# Substitutions in a minibinder against human lactoylglutathione lyase

The target is human lactoylglutathione lyase.

Target sequence: AEPQPPSGGLTDEAALSCCSDADPSTKDFLLQQTMLRVKDPKKSLDFYTRVLGMTLIQKCDFPIMKFSLYFLAYEDKNDIPKEKDEKIAWALSRKATLELTHNWGTEDDETQSYHNGNSDPRGFGHIGIAVPDVYSACKRFEELGVKFVKKPDDGKMKGLAFIQDPDGYWIEILNPNKMATLM

Starting binder sequence: MPKTKEELKEEMREILEEQKELAKKKPDDVEKGKKIMERFLEVLKQYSEKRYEKIAALFEFFKIMYPSHGIPKKDFVNALKAVSEGVIKEVEAE

Folding the sequences together gives this model.
């Protein structure tokens, strides 16, 4: 058995005992999306496509309620079906998508902004993007003028970075093959 | 005695005027907006079950999307009004 943490966290055994085997009815479930509210979709789409290399796979407009949704994912744009109903089903079947919600008009309201969850009261923290090489990715991000919360060599935790999107949401930049040396 | 189609249209017009007043004077009163729309739907059901089913589904969708996607209260209230305006425009053309 693993020893208890010194300060009151769950032991590994206690944490596992809180988990159940998955019910067979959930075998085809997937984590399909995380939603972020965005002030200006032009800036967000530019950032997530040009800077982070994602693809816009579906755009939905709801003019009566004055909002739009933008779905982004790491997918090949040539795989997007042409037929409307097929495209919608395909897009919502992709895992790990980012849904951007735009309430029309926020881009023109100088007083409006969204809380990113990283100041009191805290909430949602960040999304993570795995990259093959944090240093080369972040060098490019600096050249593109991307805003950093933490550069890879800042502080004690080398080789991990946090950047911000146009709304100030935090994005962790990590190399999965190097994380064991950081933990 | 069941109400005539013309009487039902008149009732829908009167409810739309209430929606217009709410949107003008108290656009943040989401709960009253919902109640007025429920009354509109009750009349619409008597007028046309087919139209009722379509608009009721749209109303349920709006009620879900409004809180989950942060739609401003005034835009929600105005959306309910716009739906009723569209219904009345269609039934007047019949």

All structures and binding effects here are computed predictions, and experimental measurements could differ.

## 1. F62->I/G70->E

In the starting design, binder F62 in helix 3 rests against target loop residues I64 and M65, and binder loop residue G70 makes a backbone hydrogen bond to target N103. With both substitutions introduced, predicted affinity falls sharply. The variant has no reliable placement on the target, and the effects of the two changes cannot be separated.

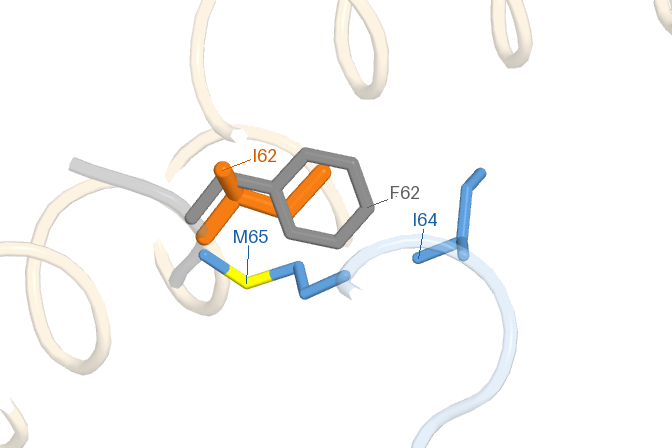
Binder F62->I beside target I64 and M65, with the old side chain in gray, the new one in orange and target residues in blue. These views use one predicted model apiece and draw its polar contacts as dashes; the text goes by what most predictions agree on, which may be fewer bonds.

## 2. F76->Y/E94->Q

Binder F76 in helix 4 grazes target M65, while the terminal E94 has no lasting contact. Set against the running best, still the starting design, this variant is predicted to bind about equally and is not kept. Y76 sits more fully against target M65 and binder H69 reaches target F67 and L69, but G70 loses its hydrogen bond, which may offset these gains.

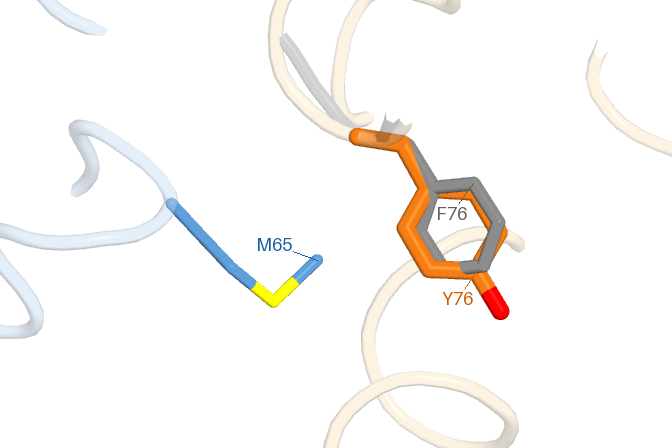
Binder F76->Y beside target M65.

## 3. F62->I/H69->E

Binder F62 contacts target I64 and M65. Binder H69, in helix 3, hydrogen-bonds to target E99, lies against T101 and makes a backbone hydrogen bond to N103. Compared with the running best, the substitutions produce looser predicted binding. No dependable complex emerges. A carboxylate near target E99 could be repelled, although I62 may also contribute.

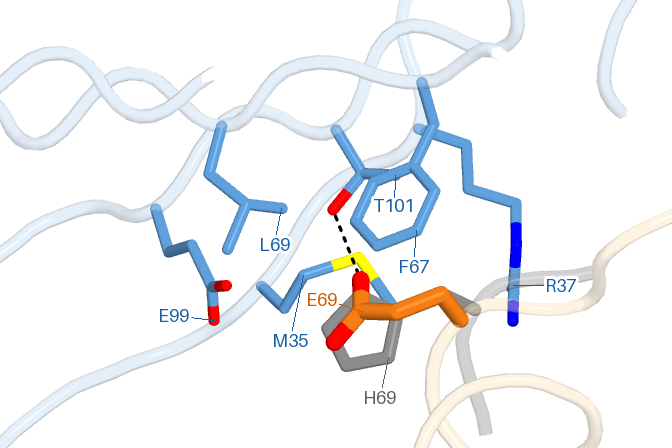
Binder H69->E among target M35, R37, F67, L69, E99 and T101.

## 4. E14->K/G70->Q

Binder E14 in helix 1 makes no steady contact, whereas G70 bonds through its backbone to target N103. Per the model, this pair probably impairs recognition severely. The binding mode is unresolved. G70->Q is the likelier cause, since glycine permits tight turns and close approaches that larger residues resist.

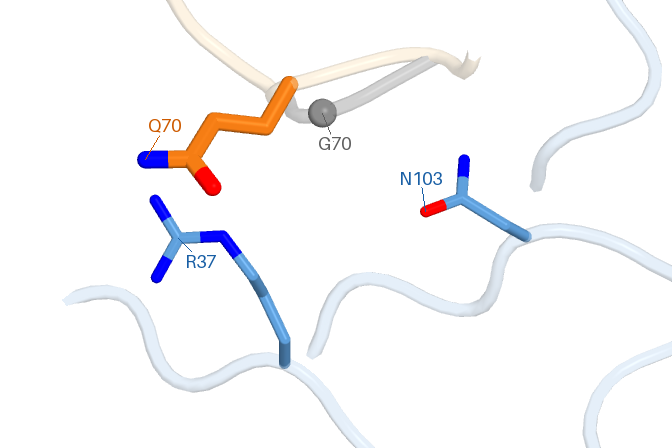
Binder G70->Q beside target R37 and N103.

## 5. M65->V/H69->Y/V83->F

Binder M65 in helix 3 lies against target F67, H69 engages target E99, T101 and N103, and V83 in helix 4 brushes target I64. With these substitutions, computed affinity drops steeply. The variant cannot be placed with confidence. Valine may lack methionine's reach, and the larger aromatic rings may crowd the interface, but no single cause is isolated.

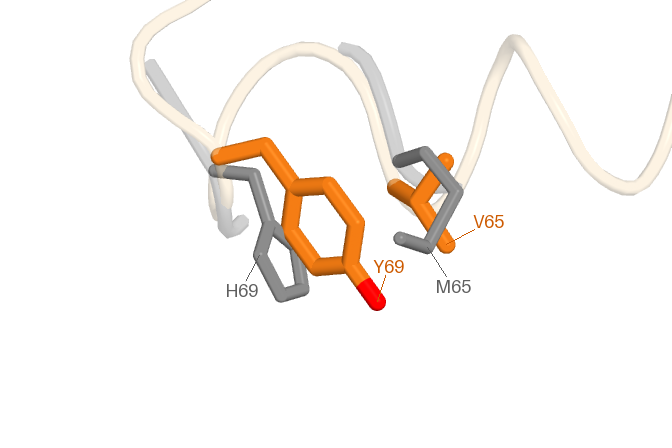
Binder H69->Y and M65->V, with the old binder laid onto the new pose and no target residue close enough to draw.

## 6. F62->M/G70->Q/K81->E

Binder F62 meets target I64 and M65, G70 bonds to target N103, and K81 in helix 4 has no persistent partner on the target. Set against the running best, the variant is a weaker predicted binder. Its position on the target is uncertain. It shares G70->Q with variant 4, again suggesting a cost to replacing the glycine.

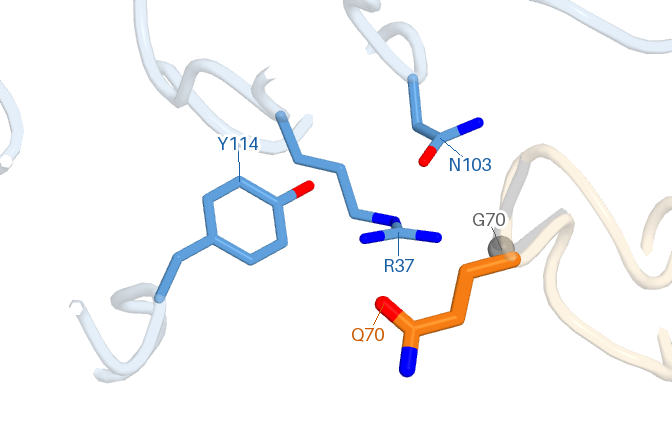
Binder G70->Q near target R37, N103 and Y114.

## 7. F62->M/D75->N

Binder F62 rests on target I64 and M65, and D75 in helix 4 skims target I64, M65 and K66. The substitutions produce tighter predicted binding, and the variant becomes the running best. M62 contacts target M65, N75 keeps the same light contacts, and binder H69 and A82 gain target M35 and I64, respectively. Flexible methionine may let the helices settle more closely, although neither substitution is tested alone.

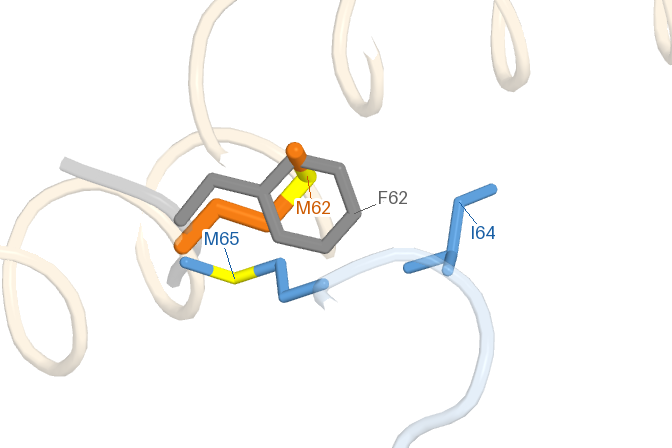
Binder F62->M beside target I64 and M65.

## 8. A79->G

Binder A79 in helix 4 sits against target I64 and M65. Per the model, A79->G probably enhances recognition slightly, and it is carried forward. G79 only grazes target I64, while binder M62 now reaches that residue. Removing the methyl group may make room for the target loop, outweighing glycine's usual cost to a helix.

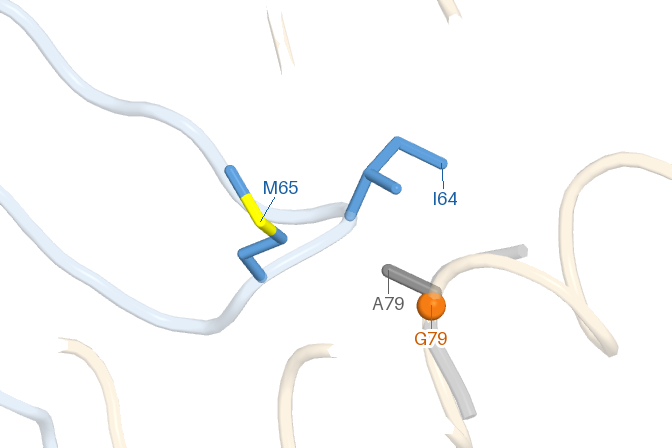
Binder A79->G beside target I64 and M65.

## 9. M65->F/G70->D/N75->D

Binder M65 contacts target F67, G70 bonds to target N103, and N75 now leans on target K66. With these substitutions, modelled affinity falls sharply. Binder F65 still meets target F67, D70 keeps the backbone bond and touches target R37, and D75 forms a salt bridge with target K66. Binder H69 trades target M35 for F67 and a backbone bond to N103, while binder M62 and P72 lose target I64 and N103, respectively. These mixed changes do not readily explain so large a loss.

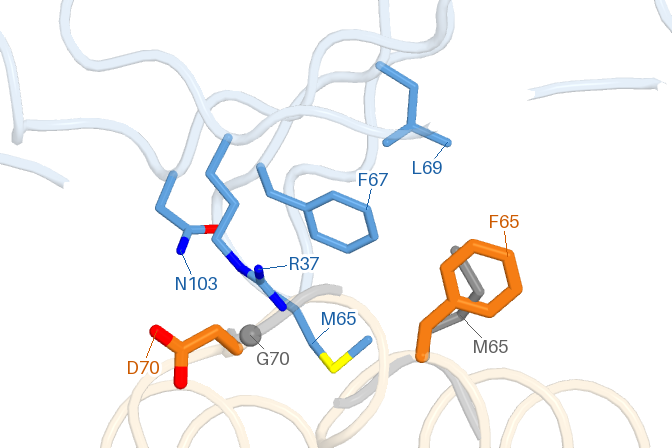
Binder M65->F and G70->D among target R37, M65, F67, L69 and N103.

## 10. D28->Y/A82->I/E94->D

Binder loop residues D28 and E94, and A82 in helix 4, all lack steady target contacts in the running best. Set against that design, the variant is predicted to be a slightly stronger binder and replaces it. I82 lightly touches target I64, while Y28 and D94 remain unengaged. Extra hydrophobic surface at position 82 may help, but the gain belongs to the set.

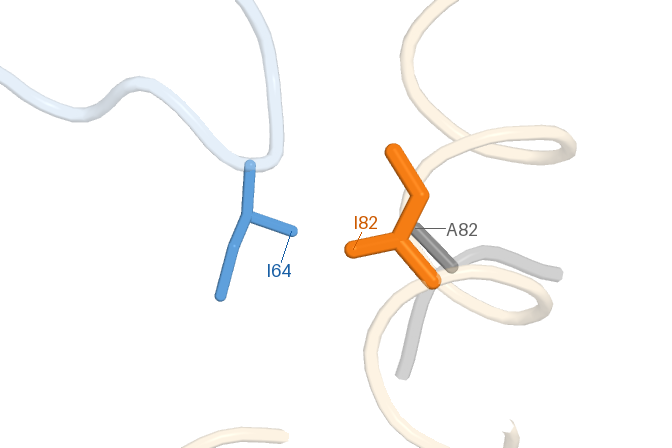
Binder A82->I beside target I64.

## 11. I64->L/P72->R

Binder I64 in helix 3 has no stable target contact, and loop residue P72 brushes target N103. The substitutions produce roughly equivalent predicted binding and are not retained. L64 stays unengaged, while R72 forms a salt bridge with target D109. The cost of desolvating and ordering the arginine may cancel that attraction.

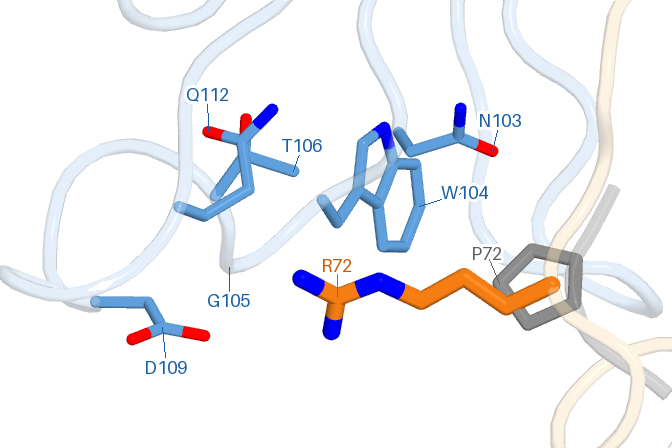
Binder P72->R near target N103, W104, G105, T106, D109 and Q112.

## 12. I82->Q

Binder I82 makes glancing contact with target I64. Per the model, I82->Q probably leaves recognition intact, and the running best stands. Q82 grazes the same residue, binder F61 gains target F67, and binder V83 loses target I64. Position 82 thus seems not to need a hydrophobic side chain, which weakens that explanation for variant 10.

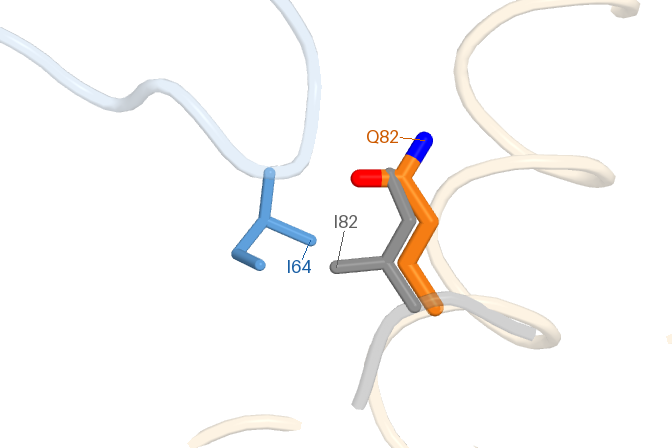
Binder I82->Q beside target I64.

## 13. D29->S/N75->D

Binder loop residue D29 has no regular target contact, and N75 lies against target M65 and K66. With both substitutions, predicted affinity holds steady, and neither is kept. D75 preserves those contacts and adds a salt bridge to K66. Binder H69 shifts as in variant 9, and M62 again loses target I64. Aspartate appears tolerated here, pointing to M65->F or G70->D as the source of that earlier loss.

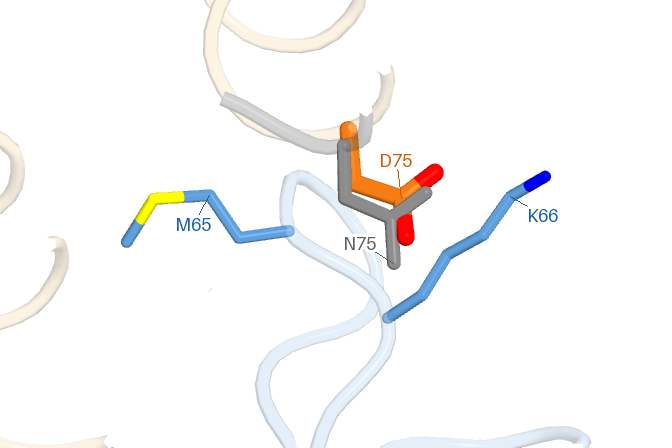
Binder N75->D beside target M65 and K66.

## 14. N75->S

Serine replaces binder N75, which rests on target M65 and K66. Set against the running best, the variant is modelled as an equivalent binder and is not adopted. S75 touches target M65 and hydrogen-bonds to its backbone but no longer reaches K66, plausibly an even exchange.

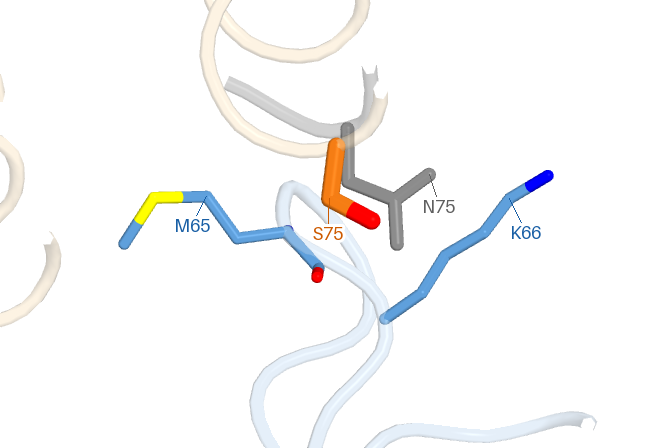
Binder N75->S beside target M65 and K66.

## 15. M65->W/F76->W/G79->Y

Binder M65 contacts target F67, while F76 and G79 lightly touch target M65 and I64, respectively. Compared with the running best, the substitutions produce far looser predicted binding. The model finds no convincing bound arrangement. So much added aromatic bulk probably overfills the space around the target loop, though the individual effects are unknown.

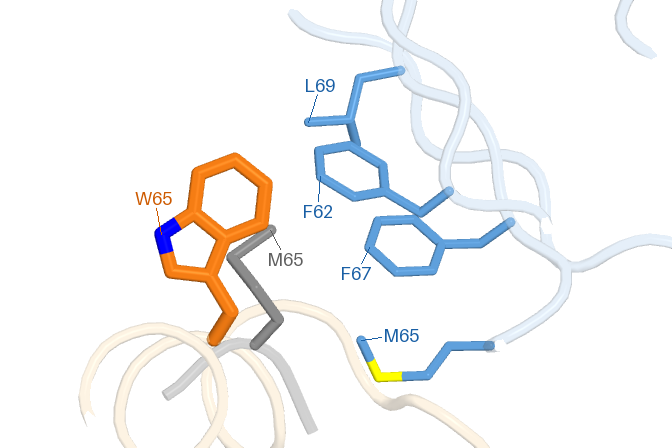
Binder M65->W among target F62, M65, F67 and L69.

## 16. N75->W

Tryptophan replaces binder N75 alongside target M65 and K66. Per the model, recognition is probably unchanged, and N75 stays. W75 keeps both contacts, while binder H69 loses target M35. Tolerance of aspartate, serine and tryptophan suggests that position 75 lies at an open edge of the interface.

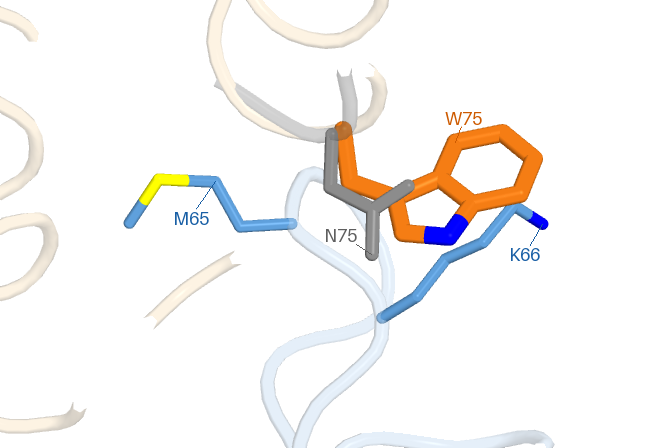
Binder N75->W beside target M65 and K66.

## 17. M62->L/I71->P

Binder M62 contacts target I64 and M65, and loop residue I71 nestles against target M65 and F67. With these substitutions, predicted affinity falls. Both new residues keep the same partners, binder M65 gains target F62, and binder H69 gains target F67 and L69. The contacts do not explain the decline; proline may strain the loop, or branched leucine may fit less well.

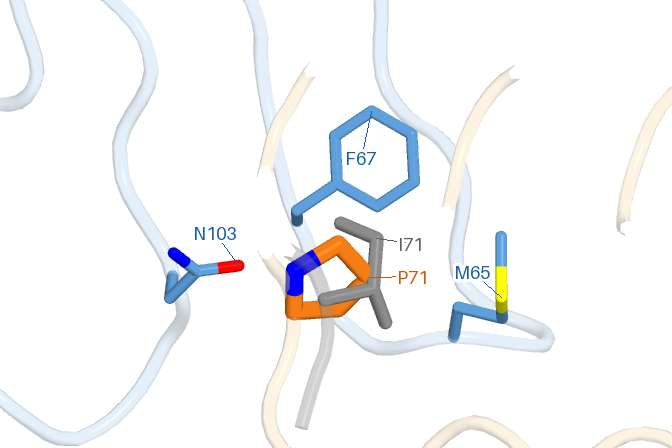
Binder I71->P near target M65, F67 and N103.

## 18. G79->L

Binder G79 only skims target I64. Set against the running best, the G79->L variant is predicted to be a much weaker binder. No reliable complex is obtained. Together with the slight preference for glycine over alanine, this suggests that helix 4 passes too close to the target loop to admit a large side chain here.

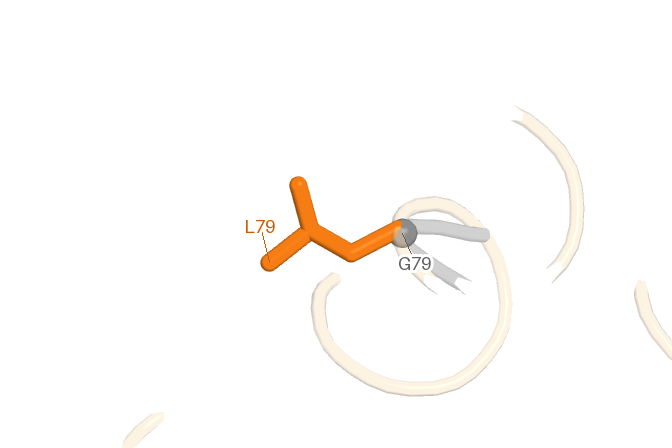
Binder G79->L, with the old binder laid onto the new pose and no target residue close enough to draw.

## 19. K81->V

Binder K81 in helix 4 makes no sustained contact with the target. K81->V produces tighter predicted binding than the running best and is carried forward. V81 does not engage the target either, so contacts offer no explanation. An indirect effect on the binder's own packing or charge is possible.

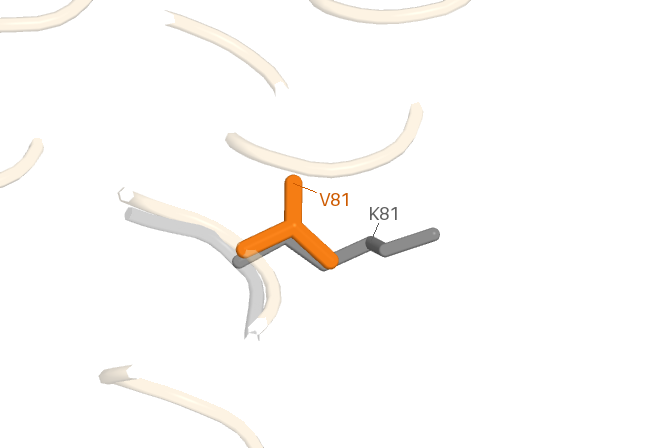
Binder K81->V, with no target residue close enough to draw.

## Overall best design

Variant 19 is the overall best, carrying D28->Y/F62->M/D75->N/A79->G/K81->V/A82->I/E94->D. It is predicted to bind far better than the starting design, with moderate confidence in the modelled interface.

Final binder sequence: MPKTKEELKEEMREILEEQKELAKKKPYDVEKGKKIMERFLEVLKQYSEKRYEKIAALFEFMKIMYPSHGIPKKNFVNGLVIVSEGVIKEVEAD

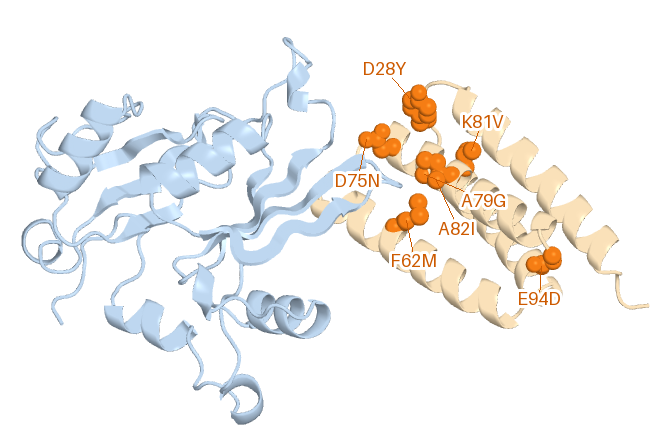
The whole final complex, with the target in pale blue, the binder in pale orange and side chains that differ from the start as orange spheres.

## What the predictions favor

The predictions favor a hydrophobic surface fitted around the target's I64 and M65 loop and its neighboring strand residues F62 and F67. From binder helix 3, L58 meets target I64, F61 meets target F62, M62 meets target I64 and M65, and M65 meets target F67. Binder I71 covers target M65 and F67, while F76 and V83 contact target M65 and I64, respectively. Flexible methionines appear suitable at binder positions 62 and 65, although alternatives are tested only in combination. Position 79 needs a very small residue, with glycine slightly ahead of alanine.

On the target's strands, the favored motif is binder H69 followed by G70. The histidine lies against target M35 and T101, hydrogen-bonds to E99 and makes a backbone bond to R37. The glycine makes a backbone bond to target N103, which binder P72 also touches. Binder positions 75 and 82 accept varied chemistry, and valine is preferred to lysine at position 81 despite the lack of direct contact.

The predictions argue against bulk at binder position 79 and against replacing binder M65, H69 or G70, since every variant doing so fares worse. Isoleucine at 62 and the M62->L/I71->P pair also warrant caution. Added salt bridges to target K66 or D109 bring no evident predicted gain, so close hydrophobic fit and an intact histidine–glycine motif take priority.